# Shaping a minibinder for an actinomycete DNA hydrolase

The target is a DNA hydrolase from Actinomycetes, or possibly one domain of it. Its binding site combines hydrophobic strand residues with neighbouring loops and charged side chains.

Target sequence: MSETFETIRYTADVVLIDTNGRVLLIERGWDPYEGCWALPGGHVDPGETSRAAAARELEEETGVPVAADELRQLGVWDAPGRDPRGRYVTVAYLAVVPAGTPTTAGDDARRAEWWPLDALPTLAFDHADILAAI

Starting binder, 91 residues: EEEEDDDDDDEDIERLERLLKFLKRFEEYIETFENWAEKLAYFKKKGDEEGFRRILRIFIVIFEVFLDDFERFLKEVEEIDKDKKKKKKRR

This is the structural model for those sequences.
């Protein structure tokens, strides 16, 4: 019998809510889940914490600057099949910003839009479960 | 080197600016809480109990973030008080 270690892709995602009860989501332009909406987020870089990655990815994808120490950790989602591309583990974070906070992401492949928490679009991966946990 | 008092004045000004920025955010939080109170009252009048609970949960999330911000503000005030006590002790 041999011991093996599973390769895991480590990501961070942000539930960014405004003071009107809307959440900021990104429309996916590619498979998997092309045309569905996802939380802002991405891979944790080498040497980076998931908290730092969450803040960096949020600003890169949406233009919204939230300091890493203002992010509140929600938890970890690690179901083996949550991402069809492979084994992904994400740490989700929460932040609240004023309504009307400007965003700058909006290219042809990705759109950042605010959605009411009680009228969500079709979500990618297990992001509906993440939002249900707030 | 003998400009330490000028550096302390700059730090005090920057800290004051952070405190004033929080007070402005505090005004925004008050307006937010008033708006959410109206939303909660609306759902209560409608008798939509599930909608009321859902809206209340969102409000609690927002309120908890406010409490975290307020705690950081109090820590800034405490740092001012500690600095003044240090200056008095050096006399």
């Amino acid at each position: 019998m041999s011991e093996t270690f599973e390769t895991i892709r480590y990501t961070a995602d942000v539930v960014l809510i405004d003071t009107n009860g809307r959440v900021l989501l990104i429309e996916r332009g590619w498979d998997p889940y092309e045309g569905c909406w996802a939380l802002p987020g991405g891979h944790v870089d080498p040497g980076e914490t998931s908290r730092a990655a969450a803040a960096r990815e949020l600003e890169e994808e949406t233009g919204v600057p939230v300091a890493a120490d203002e992010l509140r950790q929600l938890g970890v989602w690690d179901a083996p099949g949550r991402d069809p591309r492979g084994r992904y583990v994400t740490v989700a974070y929460l932040a609240v910003v004023p309504a009307g906070t400007p965003t700058t992401a909006g290219d042809d492949a990705r759109r950042a839009e605010w959605w009411p928490l009680d009228a969500l679009p079709t979500l990618a991966f297990d992001h509906a479960d993440i939002l249900a946990a707030i | 080197e003998e400009e330490e008092d000028d550096d302390d004045d700059d730090e005090d000004i920057e800290r004051l600016e952070r405190l004033l920025k929080f007070l402005k955010r505090f005004e925004e939080y008050i307006e937010t809480f008033e708006n959410w109170a109206e939303k909660l009252a609306y759902f209560k009048k409608k008798g939509d109990e599930e909608g009321f609970r859902r809206i209340l949960r969102i409000f609690i999330v927002i309120f908890e973030v406010f409490l975290d911000d307020f705690e950081r503000f109090l820590k800034e005030v405490e740092e001012i008080d500690k600095d003044k006590k240090k200056k008095k002790k050096r006399r």

At the start, the binder's first helix rests T32 and W36 against target T19. Its second helix sets I58, V61 and V65 against target L117, L94, I134 and V96, while binder E64 forms a salt bridge with target R72.

All structures and binding changes here are computed, and none is measured. Each step makes substitutions in the template, meaning the best binder so far, and is compared with it.

## E4P, K21R, Y29M and D69L

What do these substitutions mean for binding?

Predicted binding is enhanced, and this becomes the template. Previously without steady contacts, binder position 21 now forms salt bridges with target D69 and E70, and position 69 leans on target E70. P4 and M29 stay out of contact. Removing an acid beside this acidic patch plausibly helps, though no substitution is tested alone.

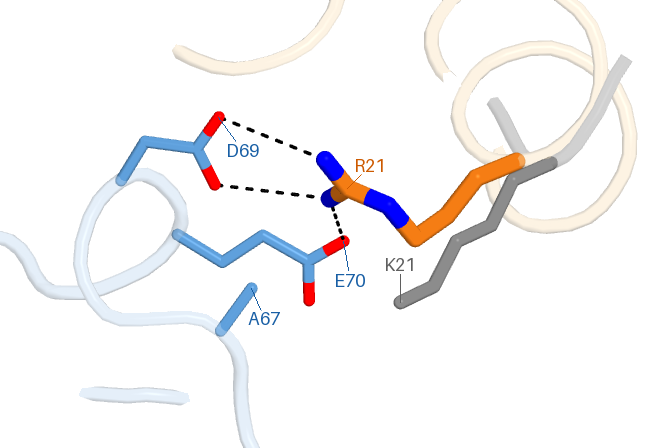
K21R near target A67, D69 and E70, with the old binder overlaid on the new pose, the old side chain gray, the new orange and target residues blue. Only one of the repeated predictions is pictured each time, with dashes for its possible hydrogen bonds; some don't hold up in repeat predictions, and the text doesn't count them.

## I58L

Does I58L make this a weaker binder?

No, it is predicted to be stronger, and L58 is kept. The side chain moves from target L117 to G21, while binder W36 loses contacts with target T19, N20 and G21. Leucine branches farther from the backbone than isoleucine, which may suit this loop.

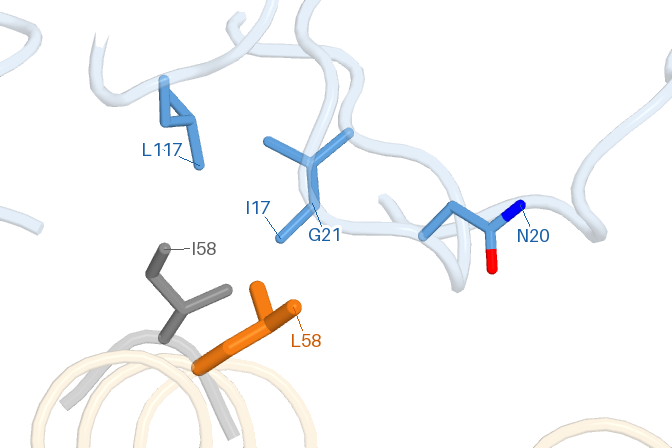
I58L among target I17, N20, G21 and L117.

## E2N and R25W

Does this variant hold the target more tightly?

Seemingly not: its predicted grip loosens greatly, and the template stays. Binder R25 has a salt bridge with target E70 in the template, whereas E2 has no steady contact. The variant cannot be placed reliably. A bulky, neutral ring at 25 is the likelier cause.

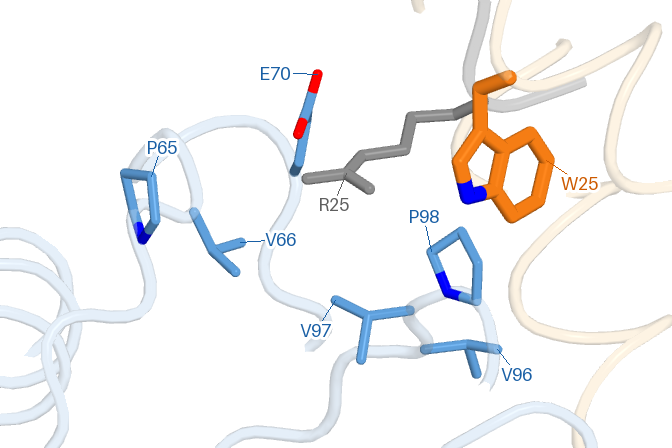
R25W near target P65, E70, V96 and P98.

## R57K and I62V

Could you say whether the binder attaches better after these substitutions?

Yes, it is predicted to attach better, and both carry forward. Binder K57 gains a hydrogen bond to the backbone of target I134, and the smaller V62 still meets target V96. Binder R25 and R72 also gain hydrogen bonds to the target backbone. Either substitution could be responsible.

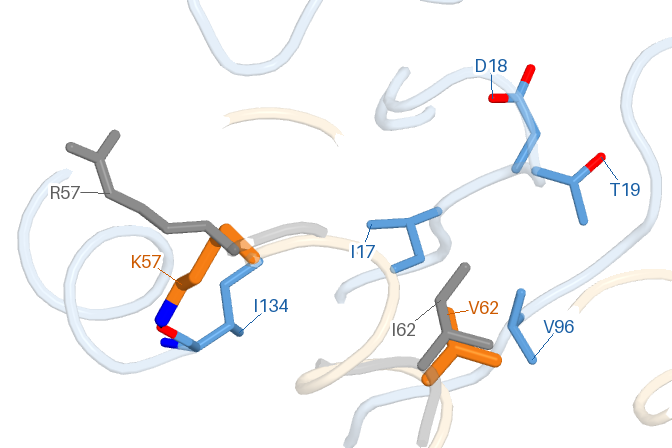
I62V and R57K with target I17, T19, V96 and I134.

## L69A

What is the consequence of L69A for binding?

Predicted binding is greatly reduced, so leucine stays. Alanine loses the contact with target E70, and binder R21 loses its salt bridge to that residue. Leucine's bulk probably supports the surrounding contacts as well as making its own.

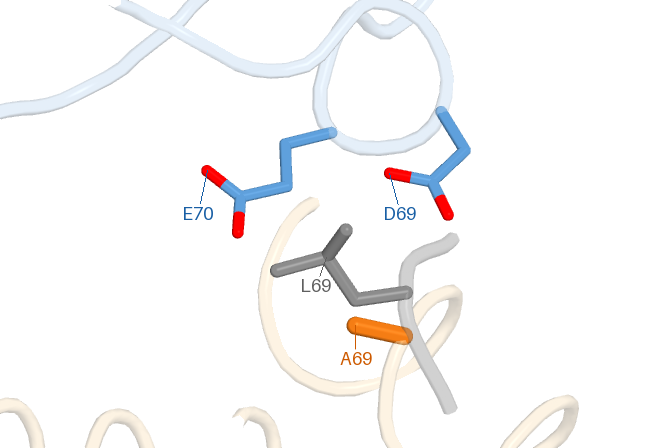
Binder L69A beside target D69 and E70.

## R72I

Might R72I weaken the binder?

Yes, it is predicted to be far weaker and is set aside. Binder R72 lies against target D69 and donates a hydrogen bond to its backbone. Isoleucine's side chain has no donor and only grazes that residue. This loss apparently outweighs any relief from removing a positive charge near target R51.

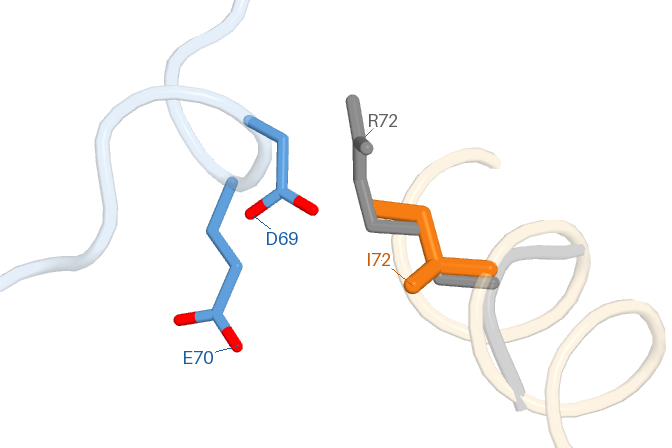
Binder R72I near target D69 and E70, with the old binder overlaid on the new pose.

## R25H and E64N

Is the grip tighter with this pair?

Apparently not: the modelled grip loosens, and neither is kept. Binder H25 still touches target E70 but loses arginine's salt bridge there and its hydrogen bond to target V96. N64 gives up the salt bridge with target R72. Both losses may contribute.

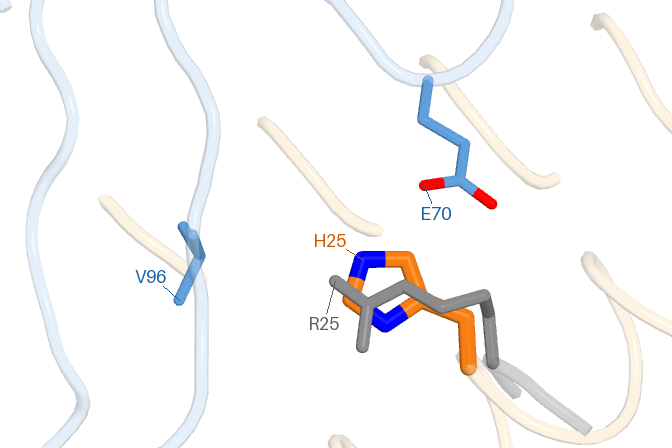
R25H beside target E70 and V96.

## R21T, K39M, V62T and D68N

Does the binder attach better than before?

No, it is predicted to attach far less well, with no dependable placement, so the template stands. The substitutions remove binder R21's charge beside target D69 and E70, put a polar group where V62 meets target V96, and neutralise D68 beside target R72. K39 has no steady contact to lose. Their effects cannot be separated.

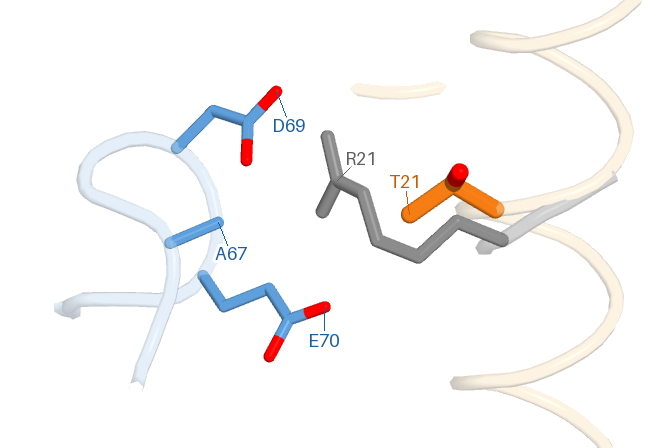
R21T overlaid on the template's pose, near target A67, D69 and E70.

## R21Y, F22H, D68Y and R72D

How would you sum up the effect on binding?

Predicted binding is reduced, and the set is dropped. Binder Y21 trades salt bridges for a hydrogen bond to target E70, while H22 and D72 only brush the target. Y68, however, forms hydrogen bonds with target R51 and the backbone of target D69 and L71, perhaps partly replacing binder R72.

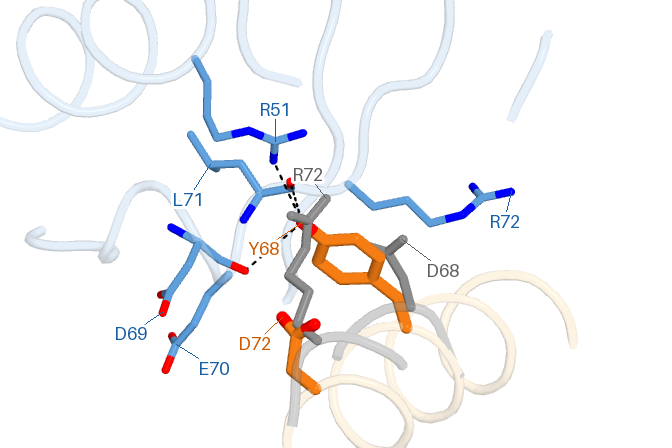
Binder D68Y and R72D with target R51, D69, E70, L71 and R72.

## W36F, L58R, E64D and L69I

Could you tell me whether this makes a weaker binder?

Yes, far weaker by prediction, and nothing is kept. In the template, these positions meet target T19, G21, R72 and E70 respectively. F36 lacks tryptophan's hydrogen-bond donor and R58 brings charge to a hydrophobic position, but with no reliable bound arrangement the cause is uncertain.

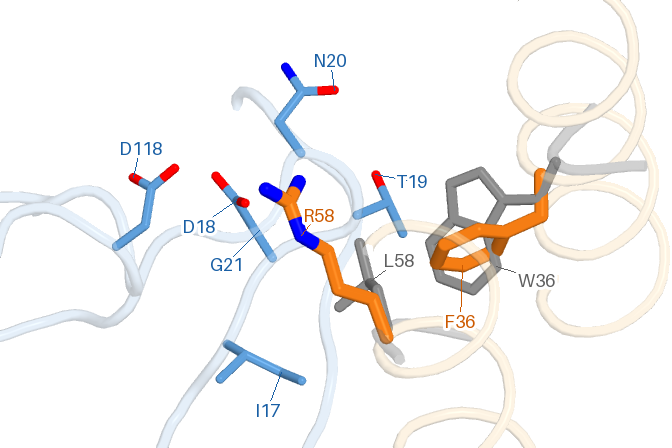
L58R and W36F overlaid on the template's pose, near target T19, N20, G21 and D118.

## F22Q, R25M, E64Y and R72W

Does this variant hold on more firmly?

It seems not: the computed grip is much looser, and the template stays. The binder shifts, bringing M25 against target T19 and V96 to P98, and W72 against target E70 and R72. Q22 and Y64 lose steady contact. The new packing apparently cannot make up for the lost salt bridges and backbone hydrogen bonds.

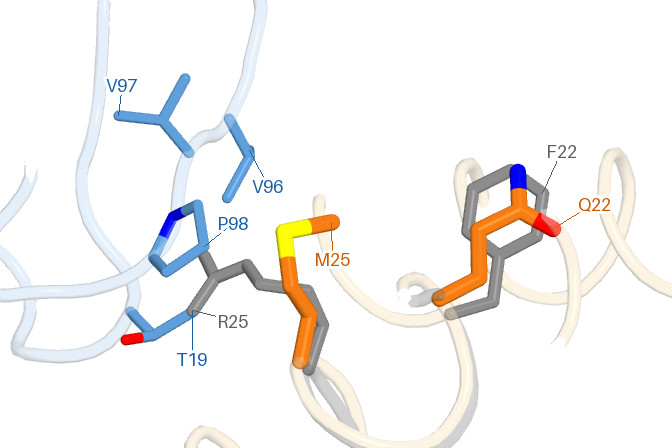
R25M and F22Q near target T19, V96, V97 and P98, with the old binder overlaid on the new pose.

## R72K

Would you say the binder attaches better after R72K?

No, predicted attachment is about as before, so arginine stays. Lysine preserves the hydrogen bond to the backbone of target D69 and also reaches that of L71. Compared with isoleucine, this suggests that a long, positive hydrogen-bond donor is what the position needs.

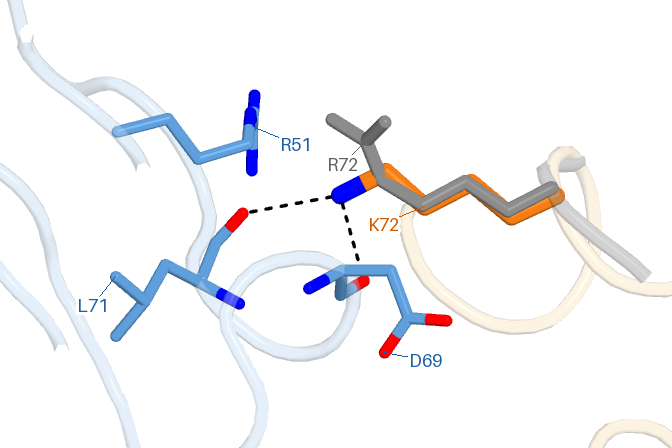
Binder R72K with target R51, D69 and L71.

## R21M and R25K

What does this pair do to binding?

Predicted binding is essentially unaltered, and the template stands. Both positions lose their salt bridges, but binder M21 rests against target E70 and K25 keeps the hydrogen bond to the backbone of target V96. Those salt bridges therefore seem dispensable when such contacts remain.

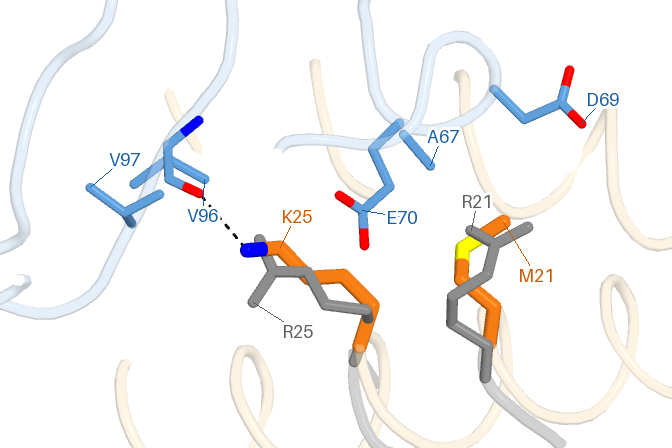
R25K and R21M near target D69, E70 and V96.

## R25T and K82T

Is the binder weaker with these threonines?

Yes, it is expected to be far weaker, and both are dropped. No trustworthy placement emerges. Binder K82 has no steady target contact, so suspicion falls on T25, probably too short to reach target E70 and V96 as arginine does.

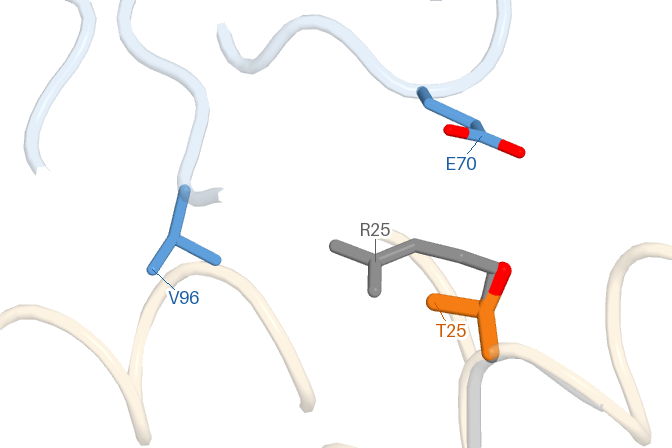
R25T overlaid on the template's pose, beside target E70 and V96.

## R18F, F22M, L58F and R72N

Do these substitutions tighten the hold?

Seemingly not: the predicted hold loosens sharply, and none carries forward. Binder F18 settles against target D69, M22 moves to target E70, and F58 adds contact with target L117. N72, however, loses the backbone hydrogen bond to target D69. That echoes R72I, although the other substitutions may share the cost.

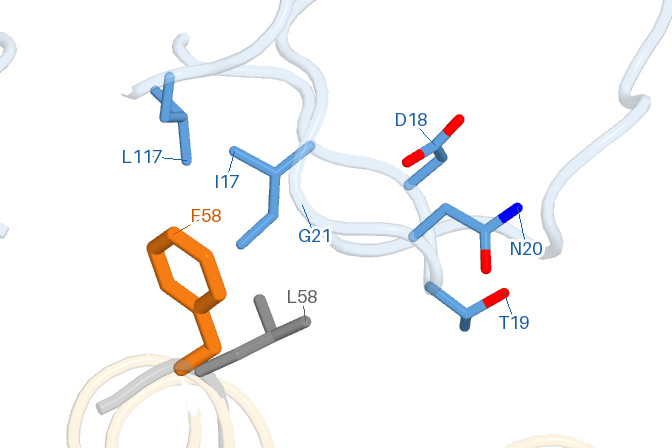
L58F among target I17, T19, G21 and L117.

## V62N and L69Y

Can you say whether attachment improves?

No, the binder is predicted to attach less well, so the template remains. Binder N62 still meets target V96, now with a polar amide against a hydrophobic side chain. Y69 spans target D69 and E70, while binder R21 loses its salt bridges to them. Polarity at 62 or crowding at 69 could explain the decline.

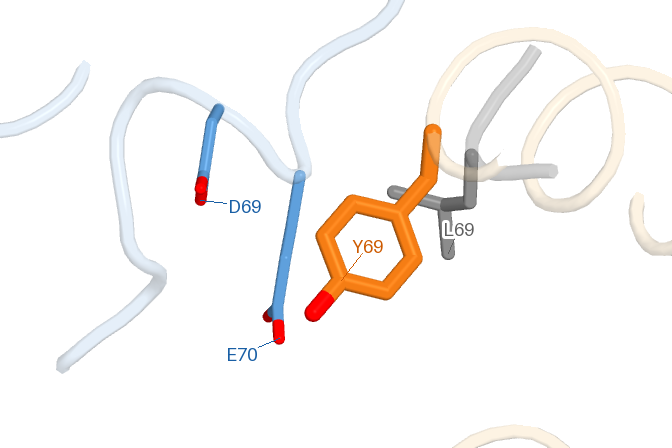
Binder L69Y beside target D69 and E70.

## R54N and K57E

In brief, what happens to binding?

Computed binding is about the same, and the template is retained. Binder position 54 only skims target D118 either way. E57 loses the hydrogen bond to the backbone of target I134, suggesting that this bond matters little.

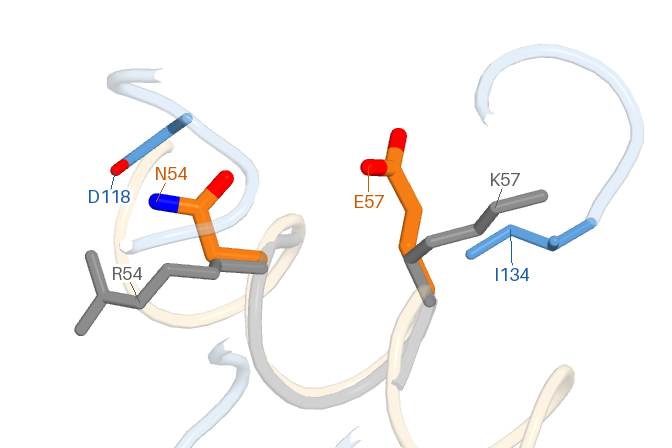
R54N and K57E near target D118 and I134.

## F22M, V65A, L69K and K82T

Might this set make the binder weaker?

Yes, much weaker in the prediction, and it is discarded. The binder shifts: position 65 moves from target L94 to V96, M22 loses target D69, and K69 scarcely reaches target E70. T82 stays out of contact, and binder R21 loses its salt bridges. Reduced hydrophobic bulk at 65 and 69 is a plausible cause.

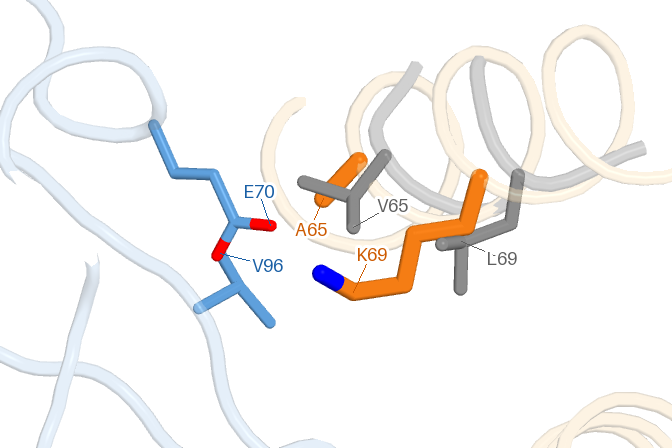
V65A and L69K near target E70 and V96, with the old binder overlaid on the new pose.

## E1N, E2N, T32A and V61I

Does this variant grip the target more tightly?

Seemingly yes: the predicted grip tightens, and the substitutions are kept. Binder A32 still meets target T19, and I61 retains target I134 but leaves L94. Binder R25 switches its backbone hydrogen bond from target V96 to P65, and E28 gains target P98. N1 and N2 remove negative charge without steady target contact. These contacts do not clearly explain the gain.

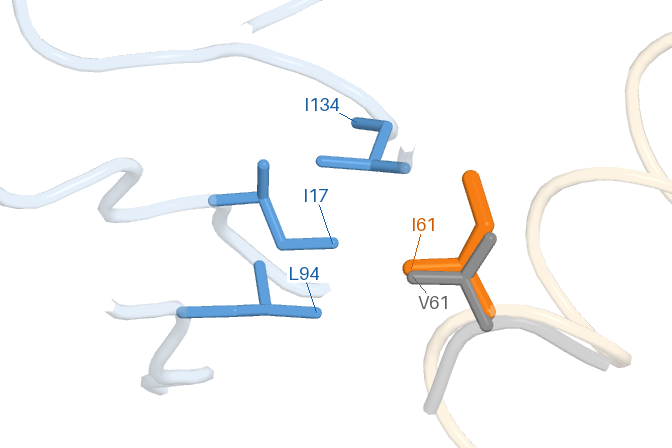
V61I among target I17, L94 and I134.

## What does this target want from a binder?

The best design overall carries E1N, E2N, E4P, K21R, Y29M, T32A, R57K, I58L, V61I, I62V and D69L. It is predicted to bind far better than the start, with a confidently modelled interface.

Final sequence: NNEPDDDDDDEDIERLERLLRFLKRFEEMIEAFENWAEKLAYFKKKGDEEGFRRILKLFIIVFEVFLDLFERFLKEVEEIDKDKKKKKKRR

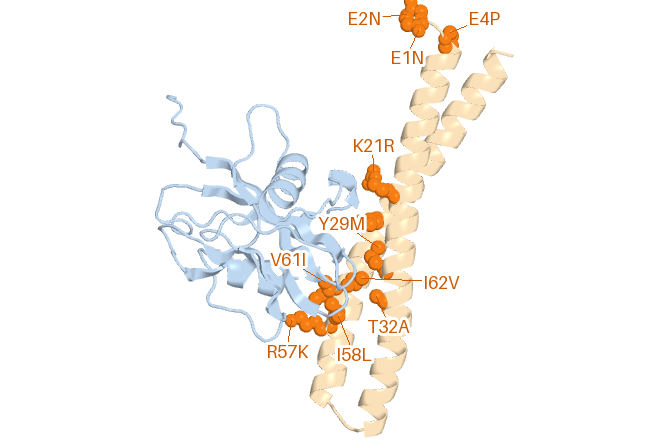
The whole final complex, with the target pale blue, the binder pale orange and side chains that differ from the start as orange spheres.

Around target D69 and E70, the predictions favor leucine at binder position 69 and arginine or lysine at 72, where the side chain reaches the target backbone. Single substitutions support both choices. Combined substitutions suggest a similar long, positive donor at binder 25, phenylalanine at 22, and arginine at 21, with methionine tolerated there alongside K25.

Across target G21, L94, V96 and I134, the predictions favor aliphatic binder residues: L58, I61, V62 and V65, of which only L58 is tested alone. The best design also keeps binder W36 against target T19, and E64 and D68 against target R72. Binder positions 54 and 57 appear more forgiving.

The predictions argue against shrinking binder 69 to alanine or removing the long donor at 72. More tentatively, they disfavor neutral residues at 25, polar ones at 62 and replacing glutamate at 64. Extra packing elsewhere does not appear to repay those losses.